Mutating a minibinder against ribosomal protein uL29

The binder covers a mostly helical, arginine-rich surface of large ribosomal subunit protein uL29 from Bacteroidota. It is a 93-residue minibinder with many acidic side chains, and it meets the target chiefly through its third and fourth helices.

Target sequence: MATKKFLELQDFSDSDLQSELETTQGQYQKLKFDHAVKGLDNPLVLREVRRDIARLQTEIRRREVANMSEEQLAKRSKIRNRRRK

Starting binder sequence: SEEDFEVSEEAREDIAELREIVRDLAEKAREQSPALAREIEEILSEIGEDPESQEYAVGDGEMVIQVLKEYNFPFDEDEMEDLIDDILENMNQ

The two are predicted to dock like this:
């Protein structure tokens, strides 16, 4: 199932996805620092931000795989065969 | 529906494989870098924790790779990236 946030990411350009990922990663690092130093009122926000990062990374990776060259795809096939053993 | 998320049996098997790899990396990291091990274990606790968490497995794997690189901890990056791509290919295509 696609969430509302996931549907919105499909409309983002590649550059917008990367910019949003970088922004969200910065927010995550600040929250981790604040939690370690003084504690957060709601620590569950760390999980929510990790989930947002995961959604962004998934869409970015989906687009990267869609654009792989034949050489890159051949390398993956060799790695997959080794891994699946 | 908006409330339902399903992954293929192949994706579930690959997500389980990702969990095992990440667990092994956390164990290796504990002796050298407790901070790295703690970060990996936080991500590990969410990989396949519940059915809804499985939709994030690709991003979870990417986060582990990112943390390992930040610490310069050796791992088979090509193997992990290929596993992540297999999960992606098998999820709701």
């Amino acid at each position: 199932m696609a969430t509302k946030k996931f549907l919105e990411l499909q409309d983002f350009s590649d550059s917008d996805l990367q910019s949003e990922l970088e922004t969200t990663q910065g927010q995550y690092q600040k929250l981790k620092f604040d939690h370690a130093v003084k504690g957060l009122d709601n620590p569950l926000v760390l999980r929510e931000v990790r989930r947002d990062i995961a959604r962004l990374q998934t869409e970015i990776r989906r687009r990267e795989v869609a654009n792989m060259s034949e050489e890159q795809l051949a390398k993956r096939s060799k790695i997959r065969n080794r891994r699946r053993k | 529906s908006e409330e339902d998320f399903e992954v293929s049996e192949e994706a579930r098997e690959d997500i389980a494989e990702l969990r095992e790899i990440v667990r092994d990396l956390a164990e290796k990291a504990r002796e050298q870098s407790p901070a790295l091990a703690r970060e990996i274990e936080e991500i590990l606790s969410e990989i396949g924790e519940d059915p809804e968490s499985q939709e994030y497995a690709v991003g979870d794997g990417e986060m582990v790779i990112q943390v390992l690189k930040e610490y310069n901890f050796p791992f088979d990056e090509d193997e992990m990236e290929d596993l992540i791509d297999d999960i992606l290919e098998n999820m709701n295509q």

All structures and effects on binding described here come from computation rather than measurement.

1. Q: Binder E46, in helix 2, forms salt bridges with target R50 and R51 and lies against R51. How does E46->D compare with the starting design?

A: It ranks better and is carried forward. D46 keeps the bridge to R50 and rests against it, letting go of R51. Elsewhere, binder D14, E42 and D82 gain polar contacts with target R83, K32 and the R80 backbone, respectively. The shorter acid may let the binder settle more comfortably while still pairing with arginine.

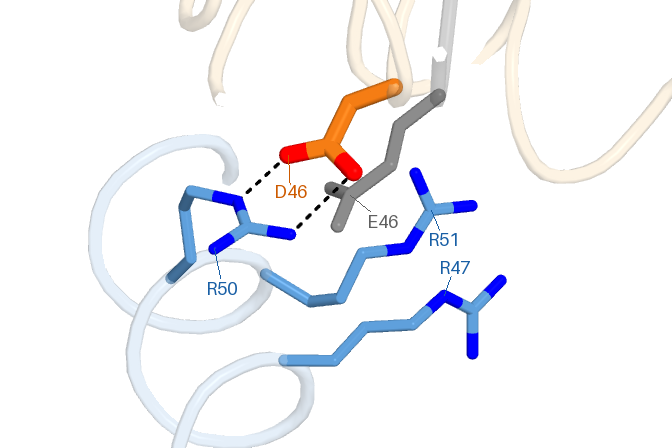
E46->D beside target R47, R50 and R51, with the old side chain gray, the new one orange and target residues blue. Only one of the repeated predictions is pictured each time, with dashes for its possible hydrogen bonds; some don't hold up in repeat predictions, and the text doesn't count them.

2. Q: Binder D76 sits in a loop and only grazes target R82. What does D76->F do?

A: Predicted binding is reduced. F76 makes no lasting contact with the target, and binder D82 loses its links to target R80 and R83. The mutation probably gives up useful negative charge near a basic surface without finding a place for the ring.

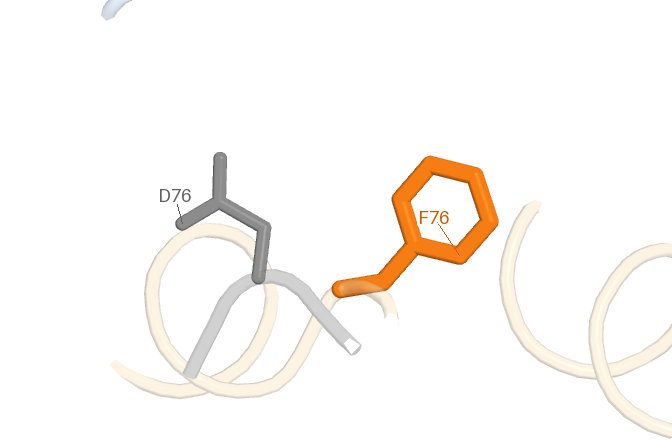
D76->F, with the old binder laid onto the new pose and no target residue near enough to draw.

3. Q: Binder S53, in helix 3, brushes target R51. How does S53->E fare?

A: It ranks about the same as the best design so far and is not kept. E53 forms a salt bridge with R51, while binder D14 loses its bridge to target R83. An extra ion pair may be worth little where water competes for both charges.

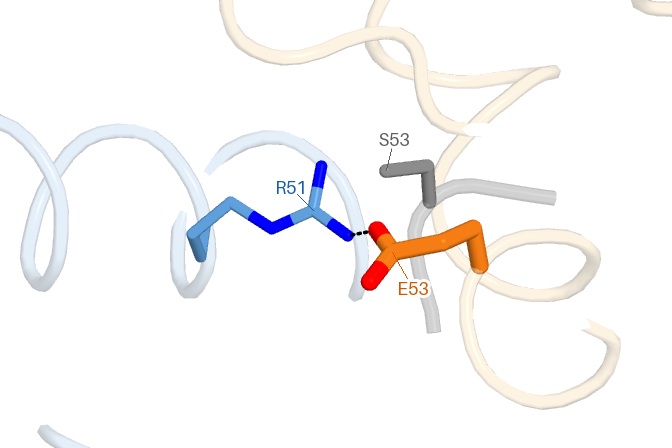
S53->E beside target R51.

4. Q: Binder D14, in helix 1, forms salt bridges with target R83 and R84. What follows from D14->G?

A: Predicted binding is essentially unchanged. G14 has no steady partner, and binder D82 and L83 also lose contacts with R83, although binder E49 gains a bridge to target R47. The bridges from position 14 appear dispensable.

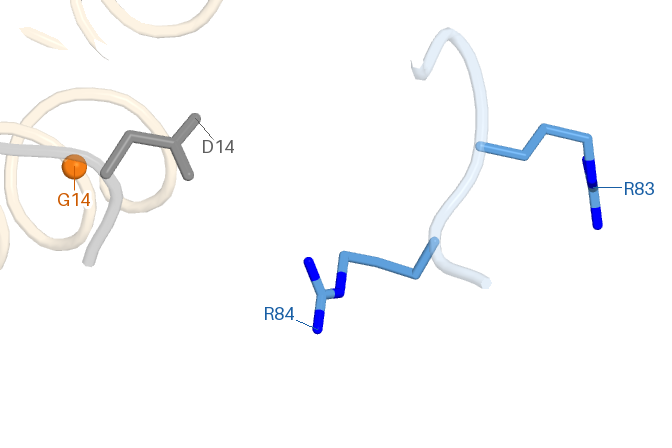
D14->G with target R83 and R84.

5. Q: Binder L83, in helix 4, rests against target R83. Where does the L83->N mutant rank?

A: About level with the best design so far. The asparagine only skims that arginine, which suggests that the leucine's packing contributes little.

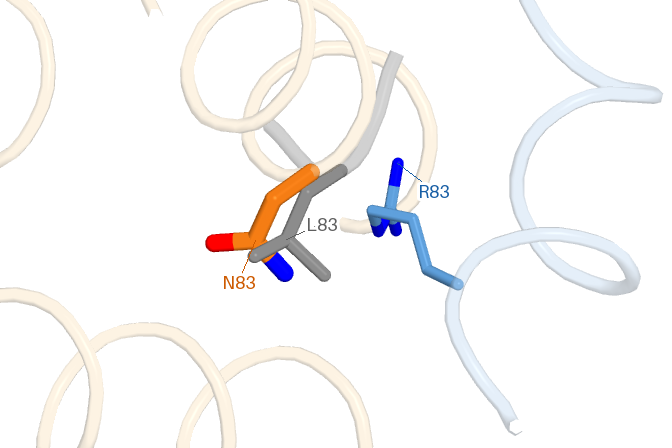
Binder L83->N beside target R83.

6. Q: Binder G59, in helix 3, hydrogen-bonds through its backbone to target T58. What is the effect of G59->H?

A: The mutant ranks far worse. H59 presses against target A54, R55 and T58 and hydrogen-bonds to T58, while binder Y56 loses its packing against R55. Glycine probably lets the helices approach closely, so a ring here can add contacts of its own yet disturb the surrounding fit.

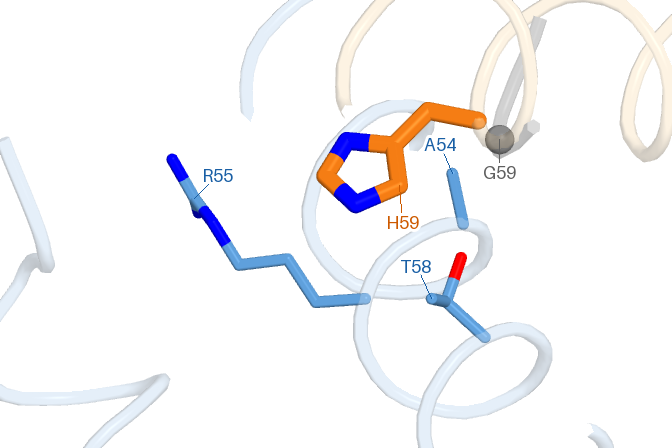
G59->H with target A54, R55 and T58, the old binder laid onto the new pose.

7. Q: Binder E79, in helix 4, lies against target R83. Does E79->D change the ranking?

A: Not appreciably. D79 forms a salt bridge with target R82 instead, while binder D14, D82 and D85 each give up an interaction. With several arginines nearby, either length of acid seems able to find a partner.

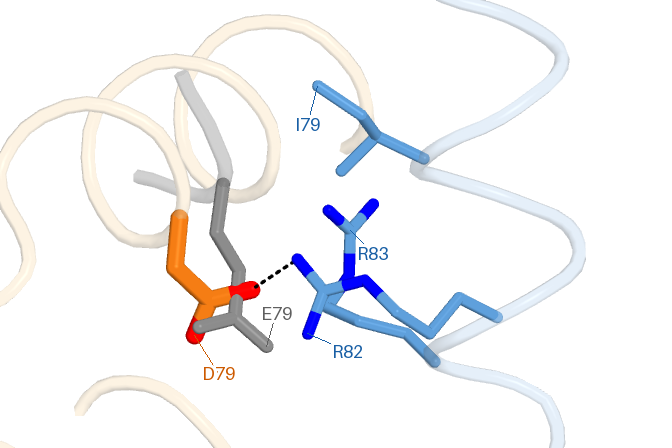
Binder E79->D with target I79, R82 and R83.

8. Q: Binder G59 meets target T58 through a backbone hydrogen bond. What happens with G59->F?

A: Predicted binding is greatly reduced. The modelling yields no reliable arrangement of the complex, so no new contacts can be assigned. A plausible explanation is that the phenyl ring has no room between the helices.

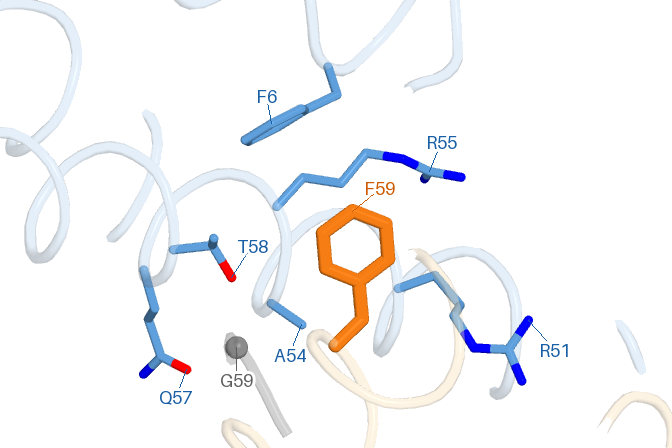
G59->F with target F6, R51, A54, R55, Q57 and T58.

9. Q: At the same glycine, with its backbone bond to target T58, how does G59->Y compare with the best design so far?

A: It ranks far worse. Y59 contacts target F6, A54, R55 and T58, but binder Y56 again loses its packing against R55, and the salt bridges of binder helix 2 rearrange. Histidine, phenylalanine and tyrosine differ in polarity, so their shared bulk is the likely problem.

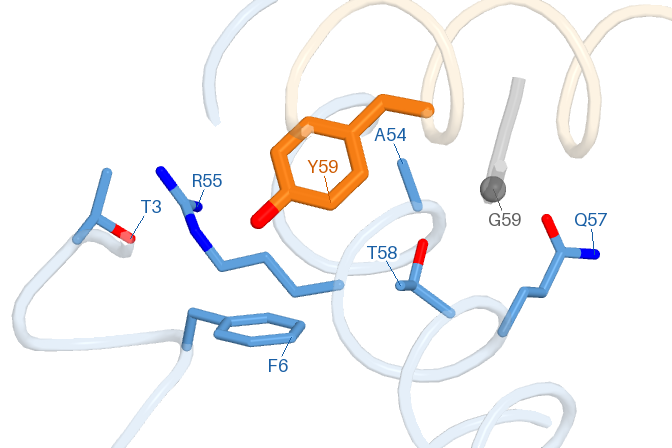
G59->Y with target T3, F6, A54, R55, Q57 and T58.

10. Q: Binder L83 leans on target R83 from helix 4. What does L83->F bring?

A: A worse ranking. F83 lies against target I79 instead, and neighbouring binder D82 loses its bonds to target R83 and the R80 backbone. Since asparagine is tolerated here, the large ring may be crowding this part of the interface.

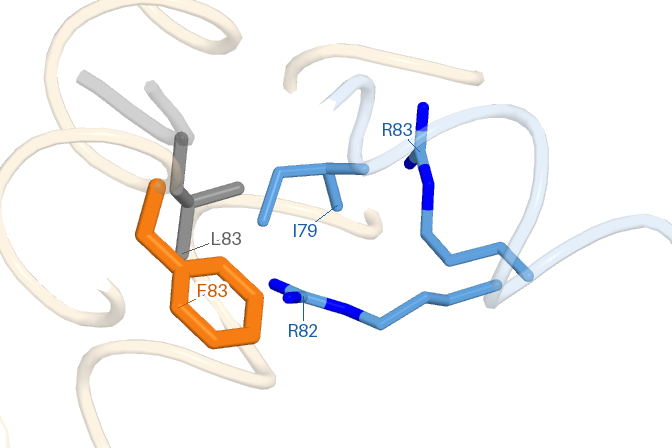
Binder L83->F with target I79, R82 and R83.

11. Q: Binder D4, in the N-terminal loop, has no steady contact with the target. How does D4->I fare?

A: Predicted binding stays about the same. I4 finds no regular partner either, so the position probably matters little to the interface. The bridge from binder E42 to target K32 disappears at no evident cost.

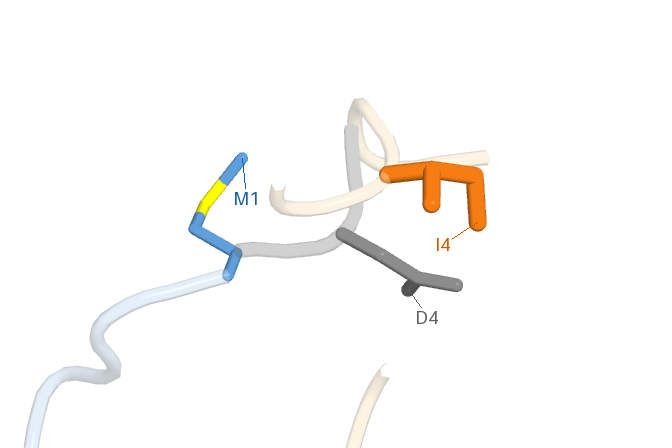
D4->I near target M1.

12. Q: Binder D85, in helix 4, forms salt bridges with target R61 and R76 and lies along R76. What is the result of D85->V?

A: Predicted binding is improved, and V85 joins D46 in the best design so far. The valine gives up the bridges and nestles against target V65 and R76. Elsewhere, binder E55 and Y56 reach target F6, and binder S53 hydrogen-bonds to target R51, while some other polar contacts lapse. A nonpolar side chain probably suits the patch formed by V65 and the hydrocarbon stem of R76.

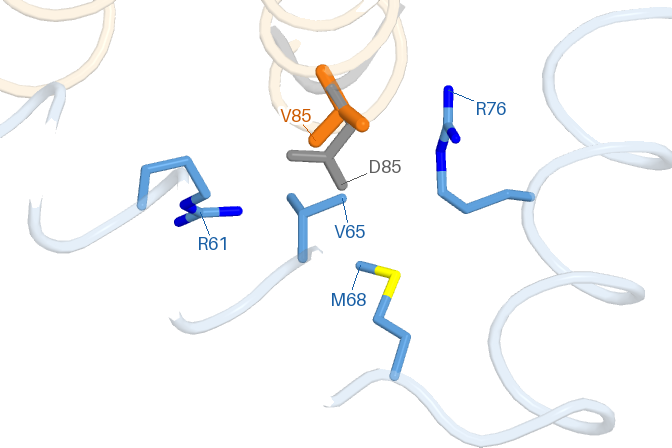
D85->V with target R61, V65, M68 and R76.

13. Q: Binder D82, in helix 4, now bridges to target R76 and R83 and touches target I79 and R80. Where does D82->S rank?

A: Roughly level with the best design so far, so D82 stays. S82 hydrogen-bonds to R76, including through its backbone, and still touches I79. These bonds may make up for the lost charge, perhaps helped by a renewed bridge from binder D14 to target R83.

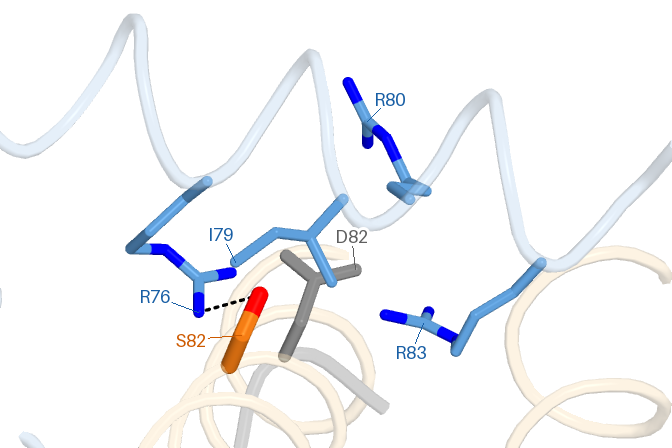
D82->S with target R76, I79, R80 and R83.

14. Q: Starting again from binder D82, with its bridges to target R76 and R83 and its packing against I79 and R80, what does D82->G do?

A: It reduces predicted binding. G82 makes only glancing contact with R76, and binder helix 3 loses packing against target F6 and R50. Because serine is tolerated, lost charge alone is an unlikely cause. Glycine also removes side-chain packing and hydrogen bonding, and may loosen the helix.

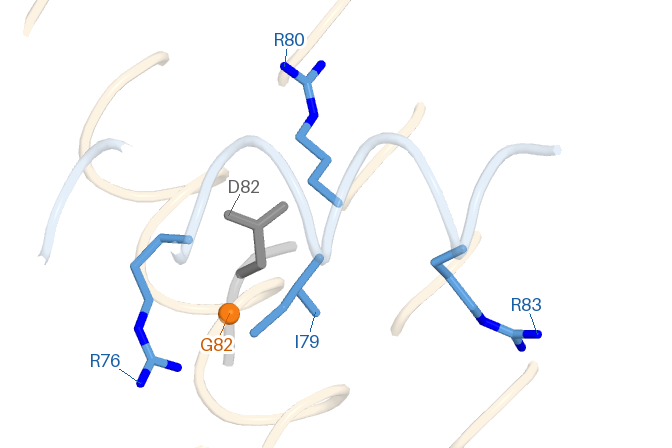
D82->G with target R76, I79, R80 and R83.

15. Q: Binder E62, in helix 3, lies against target Q57 and R61 and forms a salt bridge with R61. How does E62->I compare?

A: The mutant ranks better, and I62 is carried forward with D46 and V85. Isoleucine keeps the packing against Q57 and R61 without the bridge, and the bond from binder S53 to target R51 is lost. Covering the carbon-rich parts of these target side chains seems more valuable here than pairing charges.

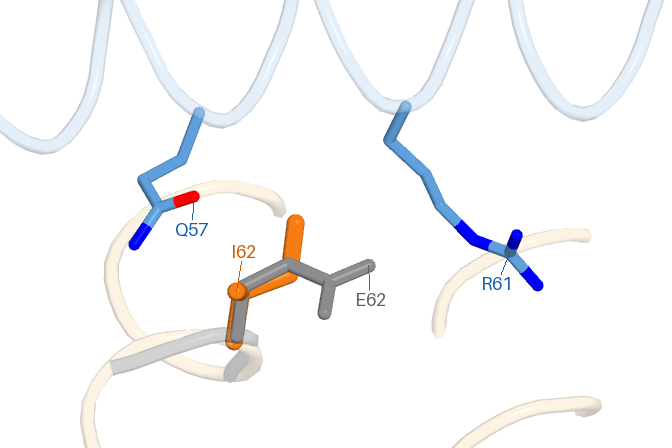
E62->I with target Q57 and R61.

16. Q: Binder F5, in the N-terminal loop, rests on target M1 and A2. What comes of F5->W?

A: Predicted binding is about unchanged, and F5 stays. W5 keeps that packing and adds a hydrogen bond to the M1 backbone. The end of the target chain may be too mobile for this bond to matter much.

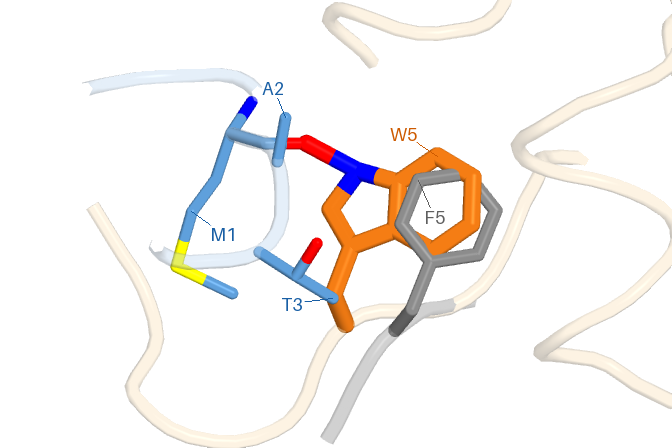
F5->W with target M1, A2 and T3.

17. Q: Binder M63, in helix 3, fits against target R50, I53 and A54. How does M63->V rank?

A: Far worse than the best design so far. V63 only just reaches target I53 and Q57, while binder E52 loses its hold on target R51, and binder F5 leaves target A2. Valine is probably too short to fill the space that methionine occupies, and its branching may suit the helix less well.

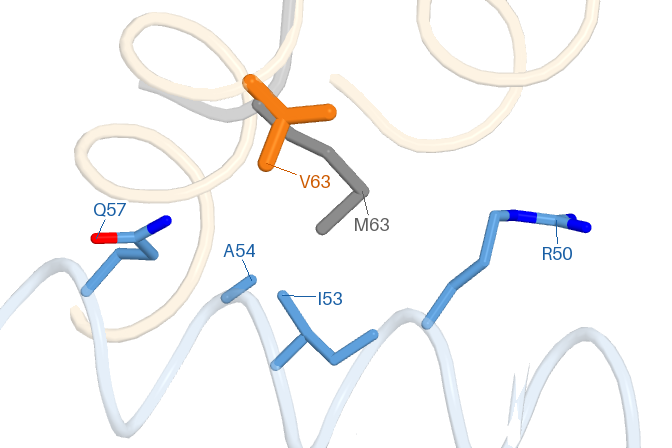
M63->V with target R50, I53, A54 and Q57.

18. Q: Binder I62 sits against target Q57 and R61. What is the effect of I62->D?

A: Predicted binding is reduced, so I62 stays. D62 touches Q57 and forms a salt bridge with R61 but no longer lies along that arginine. Binder F5 and E55 also lose packing at the target's N-terminus. Both acids tried here rank below isoleucine, which suggests a preference for nonpolar contact.

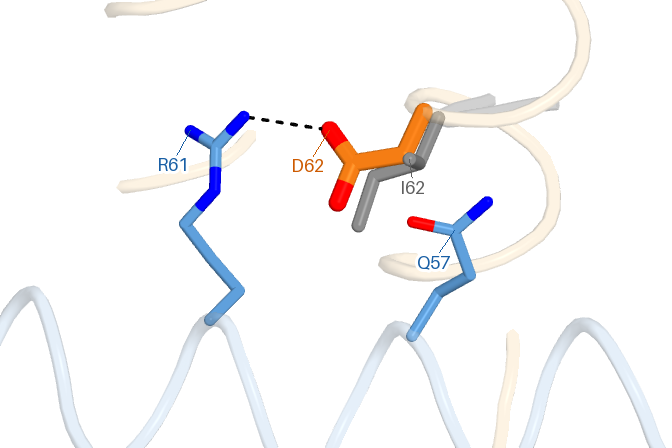
I62->D with target Q57 and R61.

The best design overall is E46->D + E62->I + D85->V. It ranks far better than the start, and its interface is predicted with confidence.

Final binder sequence: SEEDFEVSEEAREDIAELREIVRDLAEKAREQSPALAREIEEILSDIGEDPESQEYAVGDGIMVIQVLKEYNFPFDEDEMEDLIVDILENMNQ

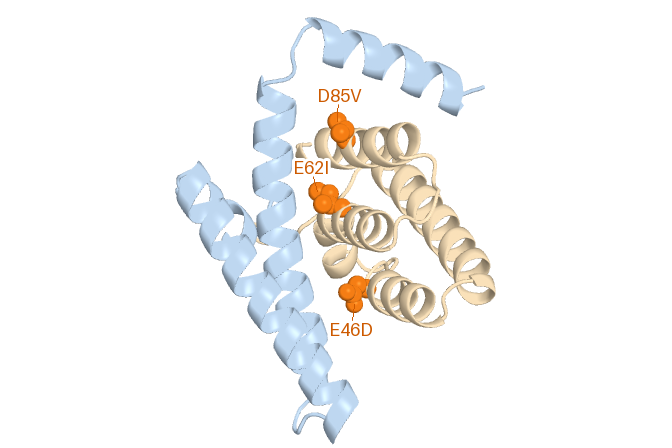
The whole final complex, with the target pale blue, the binder pale orange and the side chains of E46->D + E62->I + D85->V as orange spheres.

Against this target, the predictions favor a binder with close nonpolar packing from helices 3 and 4, surrounded by acids. In binder helix 3, they favor glycine at 59 opposite target T58, the reach of methionine at 63 for target R50, I53 and A54, and a nonpolar residue such as isoleucine at 62 against target Q57 and R61. In helix 4, they favor valine at 85 against target V65 and R76, and a small hydrogen-bonding side chain, aspartate or serine, at 82. In helix 2, aspartate is preferred to glutamate at 46, where it ends up paired with target R47 and R50. Binder Y56, V58 and L88 supply further modelled packing, and E81, D86 and E89 further salt bridges, though no mutant tests them.

The changes that the predictions disfavor in the binder are above all a ring at 59 or a short, branched residue at 63, followed by an acid at 62, glycine at 82 and phenylalanine at 76 or 83. The mutations tried at binder positions 4, 5, 14, 53 and 79 make little difference. Although the target is rich in arginine, an extra salt bridge does not reliably improve predicted binding, and at binder positions 62 and 85 a nonpolar side chain lying along an arginine ranks above an acid paired with it.